# Minibinder mutations against a Rhodococcus oxidoreductase

The starting design is a helical, 94-residue minibinder set against a Rhodococcus pyridine nucleotide-disulfide oxidoreductase, possibly a single domain of it.

Target: MNDTADRLQALYDSTPDARLVLVEGELVLDVPEKSGDESQDDVAVVVVTRAALTERLQDAGGFSRAALEDFAPVVDDIAAKLGA

Starting design: SIMEIFDRLIEIFDELPEEISDPSLEFAREQAKEDIERKKERAEAMSPEEAVRELKRVIRRYKRLLRALARYNPGNTKFAEYLQRIKALEAEVN

Binder helices 2 and 3 lie over the target's V45–T49 strand and neighboring helices, with salt bridges around the edge. All structures, and all judgments of whether binding rises, falls or holds, are computed rather than measured. Each step mutates the parent, the best design so far, and only improvements carry forward.

## Q31→E/Y72→I

Binder Q31 hydrogen-bonds to the backbone of target V47 and T49, while binder Y72 rests on target K81. Applied to the parent, the pair is predicted to disfavor binding. E31 loses the bond to target V47, plausibly because glutamate lacks glutamine's donor group, and I72 only grazes target K81.

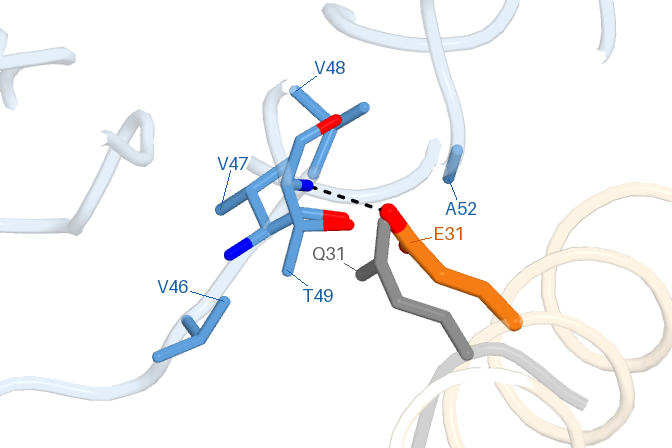
Q31→E beside target V47, V48, T49 and A52, with the old side chain gray, the new one orange and target residues blue. The close-ups each come from a single predicted structure, whose polar contacts are dashed; a bond that most other predictions lack is treated as absent in the text.

## S24→Y/R57→K

Binder S24 hydrogen-bonds to target D77, and binder R57 pairs with target D41. This variant will presumably bind far more weakly than the parent. No reliable pose emerges. Tyrosine may be too large here, though its effect is not separated from lysine's.

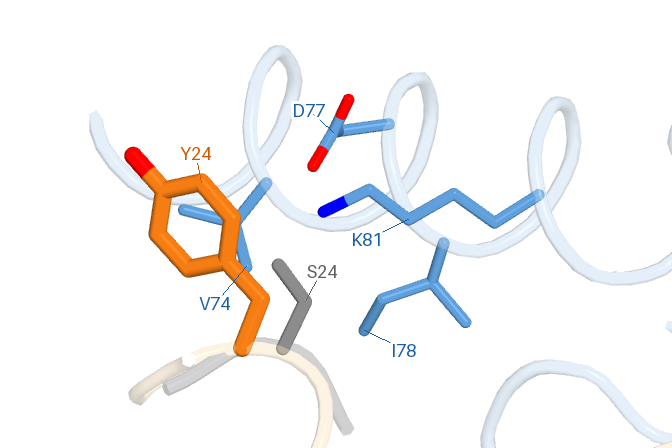
S24→Y near target V74, D77, I78 and K81.

## L25→Y/Q31→F/R61→W/A68→L

Binder L25, Q31, R61 and A68 touch target K81, V48, V46 and L82, respectively. Our model estimates that these mutations greatly diminish binding. The placement becomes uncertain, perhaps because larger side chains crowd the interface while polar contacts disappear.

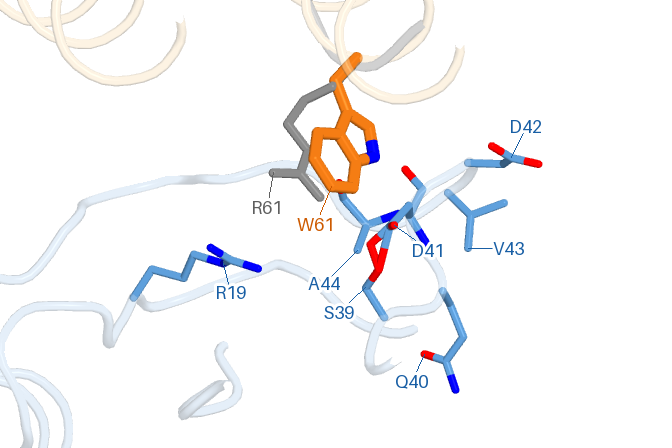
R61→W laid onto the parent's pose, near target R19 and D41.

## S24→Q/Y72→R

Binder S24 bonds to target D77, and binder Y72 lies against target K81. The binder bearing both mutations is expected to perform like the parent. Q24 keeps its packing without the hydrogen bond, while R72 bonds to the backbone of target K81, so loss and gain may cancel.

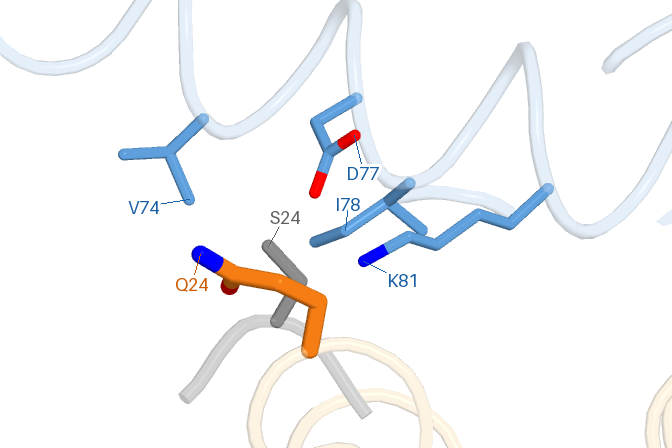
S24→Q near target V74, D77 and I78.

## D22→K/F27→Q/R57→S/R61→K

Binder D22 pairs with target K81, and binder R57 and R61 with target D41. Binder F27 fills a hydrophobic patch of target V48, A52, F71 and I78. The computed verdict is neutral for binding. However, the pose changes, with K61 forming a salt bridge to target E26, so the tie does not show that the original site tolerates these mutations.

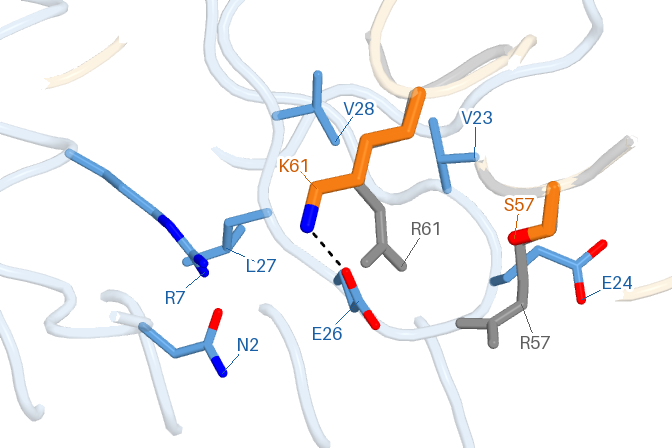
R61→K/R57→S near target R7, E24, E26 and V28, with the old binder laid onto the new pose.

## S24→H/E34→N

Binder S24 touches target D77 and I78, while binder E34 sits near the like-charged target E55. The pair is predicted to favor binding and becomes the parent. H24 keeps the hydrogen bond to target D77 and also reaches target V74. Neutral N34 probably relieves repulsion, and either mutation could account for the gain.

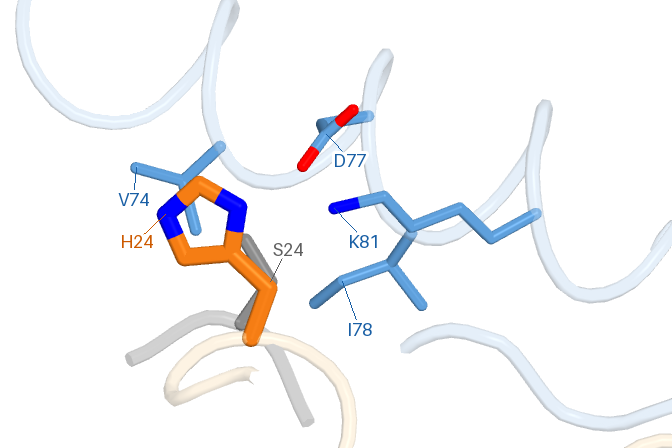
S24→H near target V74, D77 and I78.

## D22→Q/F27→R/R57→T/R61→Y

Binder D22 and R61 form salt bridges with target K81 and D41. Binder R57 also touches target D41, and binder F27 covers the hydrophobic patch. Much weaker binding is expected, and no dependable pose results. Removing salt bridges while placing a charge on a nonpolar surface is a likely cause.

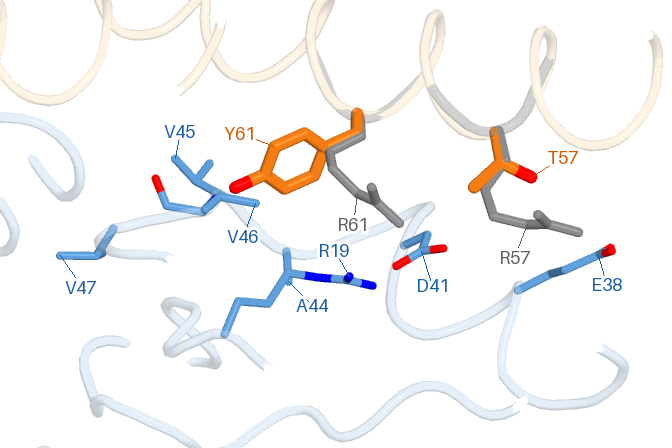
R61→Y/R57→T laid onto the parent's pose, near target R19, D41 and V46.

## K39→E/R64→P/Q84→E/A91→R

Binder K39 grazes target D17, binder R64 bonds to the backbone of target D42, and binder Q84 and A91 make no lasting contact. Our model estimates a boost in binding, and all four carry forward. Binder E39 and D35 now form salt bridges with target R19, while P64 and binder Y62 lie on target V45 and V46. The charge reversal plausibly suits that arginine. Proline, usually disruptive in a helix, may help reseat the binder.

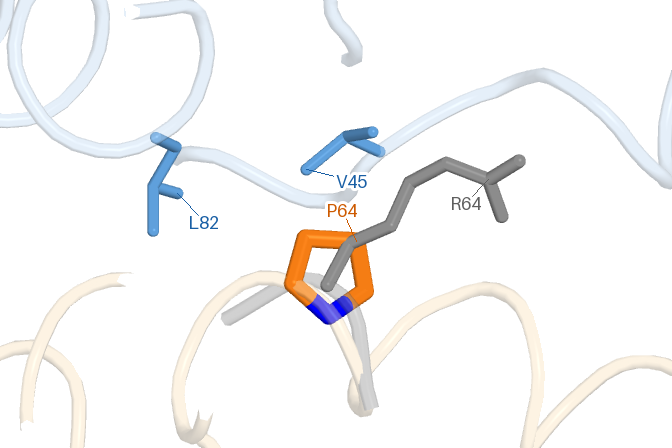
R64→P near target V45 and L82, with the old binder laid onto the new pose.

## D35→K/R60→W/Y62→L/L65→M

Binder D35 and R60 pair with target R19 and D42, while binder Y62 and L65 touch target V46 and L82. The variant is predicted to fall far below the parent. Its pose is unresolved, but lysine would probably turn the attraction to target R19 into repulsion.

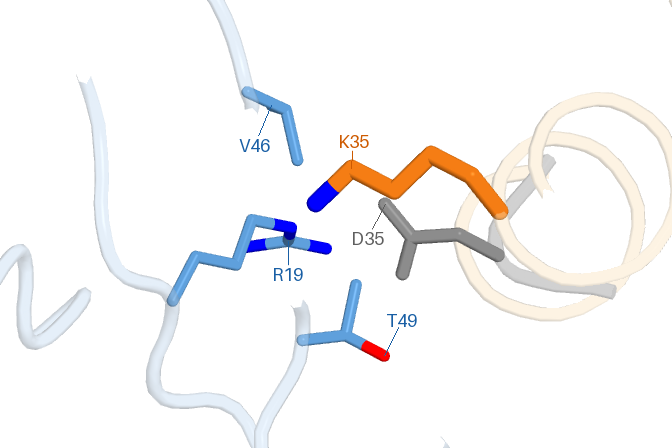
D35→K laid onto the parent's pose, near target R19, V46 and T49.

## Q31→V/T77→E

Binder Q31 hydrogen-bonds to target V47 and T49, and binder T77 has no regular partner. The computed verdict is destabilizing for binding. V31 only brushes target V48, T49 and A52, apparently giving up hydrogen bonds without packing closely in this setting.

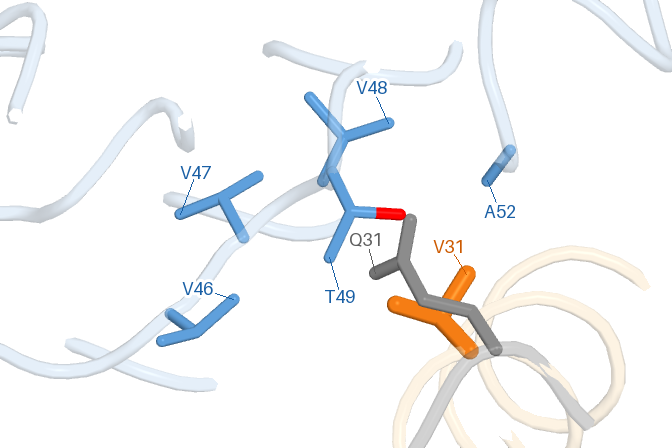
Q31→V near target V47, V48, T49 and A52.

## I20→V/E54→T

Neither binder I20 nor E54 consistently touches the target. The pair is predicted to favor binding and joins the parent. The new residues also stay clear of the target, so contacts do not explain the gain.

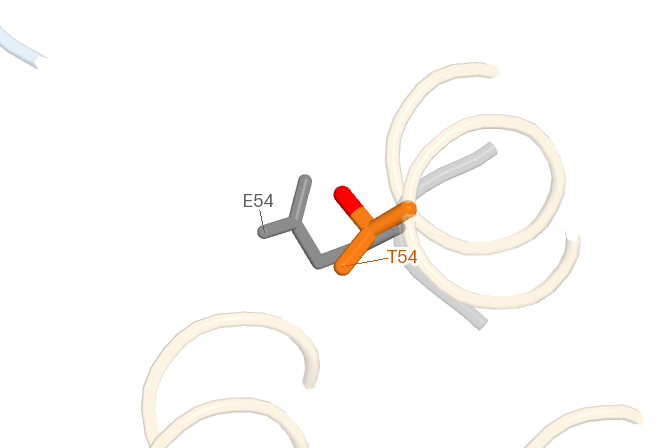
E54→T, with no target residue close enough to draw.

## F27→Y/Y82→L

Binder F27 nestles against target V48, A52, R56 and F71, while binder Y82 has no stable contact. This variant will presumably bind much more weakly. Y27 bonds to the backbone of target A52 but keeps its packing only with target F71. With this set of neighbors, the hydroxyl may draw the ring off the patch.

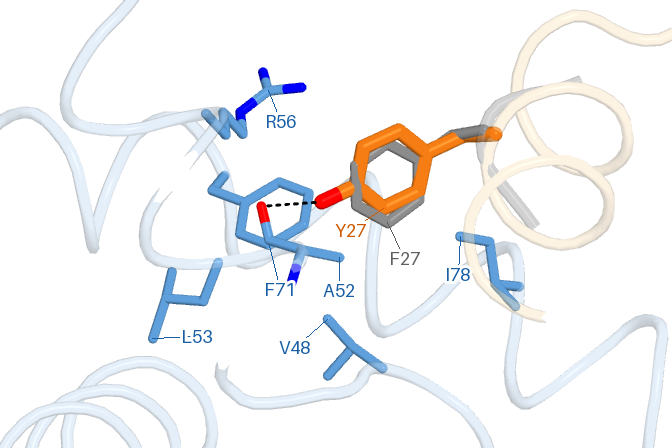
F27→Y near target V48, A52, R56 and F71.

## D35→M/R38→Y

Binder D35 pairs with target R19, and binder R38 skims target T49 and A51. Our model estimates a large drop in binding. Y38 gains a hydrogen bond to target D17, but M35 cannot pair with target R19, and binder E39 loses its bridge too. That lost charge pairing is the likely cost.

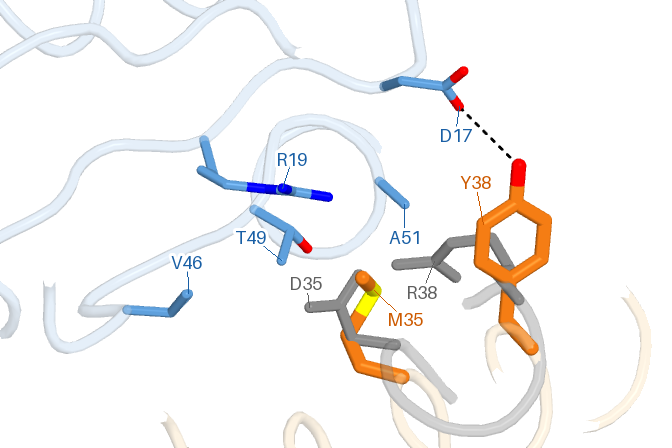
D35→M/R38→Y near target D17, R19 and T49.

## F27→Y/R42→A/T54→N/R57→S

Binder F27 covers the hydrophobic patch, R42 grazes target D17, T54 has no partner, and R57 pairs with target D41. The variant is expected to perform far worse than the parent. Y27 again trades packing for a backbone bond to target A52, and S57 loses the salt bridge. Both may contribute.

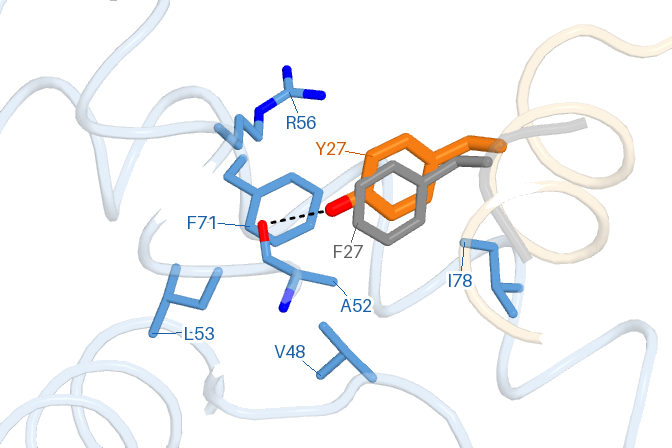
F27→Y beside target V48, A52 and F71.

## F27→Y/R29→V/Q31→V/E92→M

Binder F27 sits on the hydrophobic patch, Q31 bonds to target V47 and T49, and R29 and E92 make no persistent contact. The computed verdict is stabilizing for binding, and all four carry forward. Y27 touches only target F71, but V31 now fits against target V48, T49 and A52, and binder L25 gains target I78 and L82. Y27 and V31 each appeared in poorer variants, so together they may let helix 2 settle differently. The other mutations could also matter.

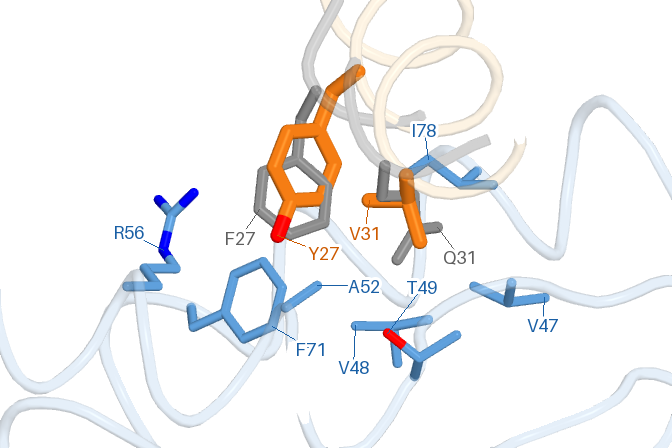
Q31→V/F27→Y near target V48, T49, A52 and F71.

## V31→I/D35→L/R57→K/R67→P

Binder V31 fits against target V48, T49 and A52, and binder D35 pairs with target R19. Binder R57 and R67 lightly touch target E38 and D42. The set is predicted to strongly disfavor binding. L35 meets target V46 but forfeits the salt bridge, I31 loses target T49, and binder L25 and A28 leave target I78. The missing acid is again a suspect, and another proline may strain helix 3.

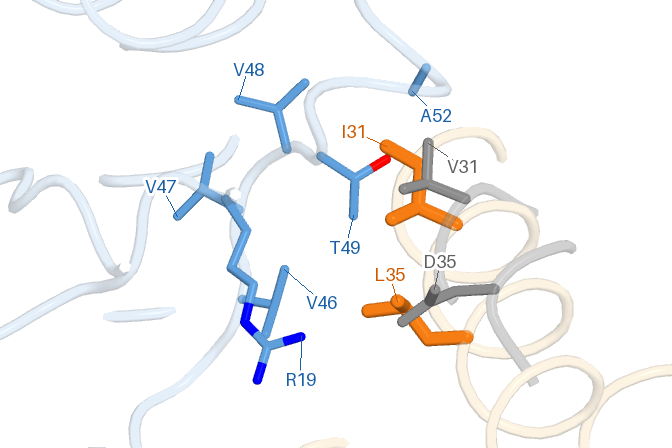
V31→I/D35→L near target R19, V46, V48 and T49.

## H24→N/E44→K

Binder H24 touches target V74 and I78 and bonds to target D77, while binder E44 has no steady partner. The variant will presumably bind on par with the parent. N24 preserves those interactions, suggesting that a ring is unnecessary.

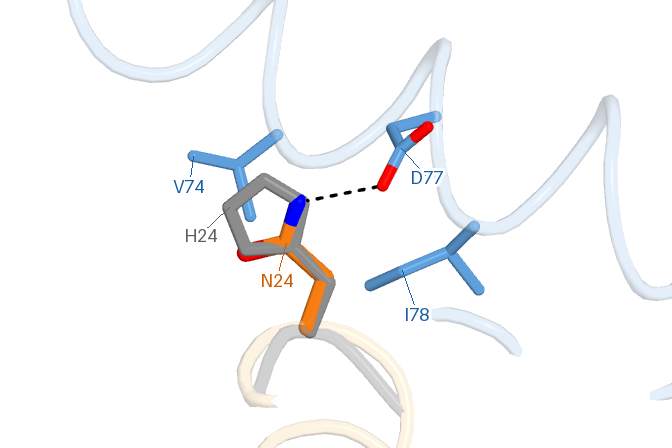
H24→N near target V74, D77 and I78.

## Final design

The best design comes from the F27→Y/R29→V/Q31→V/E92→M step and also carries S24→H/E34→N, K39→E/R64→P/Q84→E/A91→R and I20→V/E54→T. It is predicted to bind far better than the start, with a confidently modelled interface.

Final sequence: SIMEIFDRLIEIFDELPEEVSDPHLEYAVEVAKNDIEREKERAEAMSPEEAVRTLKRVIRRYKPLLRALARYNPGNTKFAEYLERIKALERMVN

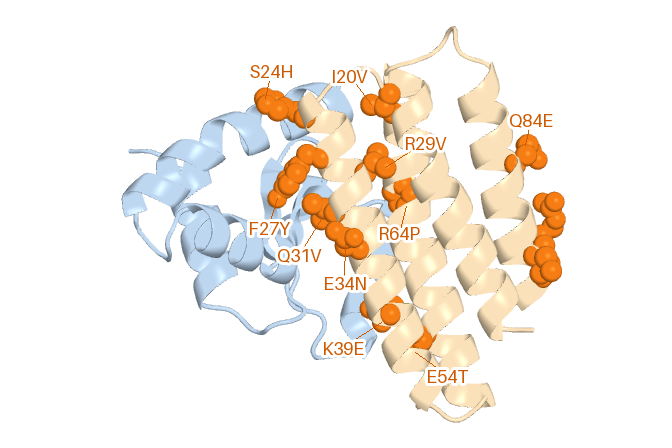
The final complex, with the target pale blue, the binder pale orange and side chains that differ from the start as orange spheres.

## What this target wants

The predictions favor a closely fitted nonpolar center. Binder L25, A28, A68 and L69 cover target I78 and L82, while binder R61, Y62, P64 and L65 line target V45 and V46. Binder positions 27 and 31 appear linked, with an aromatic ring on target F71 beside either hydrogen-bonding glutamine or, alongside Y27, compact valine.

Around the edge, they favor acids at binder 35 and 39 facing target R19, arginines at 38 and 42 facing target D17, and D22 facing target K81. Binder position 24 suits histidine or asparagine, which bond to target D77 while touching target V74.

The clearest thing to avoid is losing binder D35, since every variant replacing it is predicted to bind far more weakly. Large aromatics at binder 24, 31 or 61, and Y27 without V31, also look unfavorable. Because mutations always come in groups, these preferences remain inferences.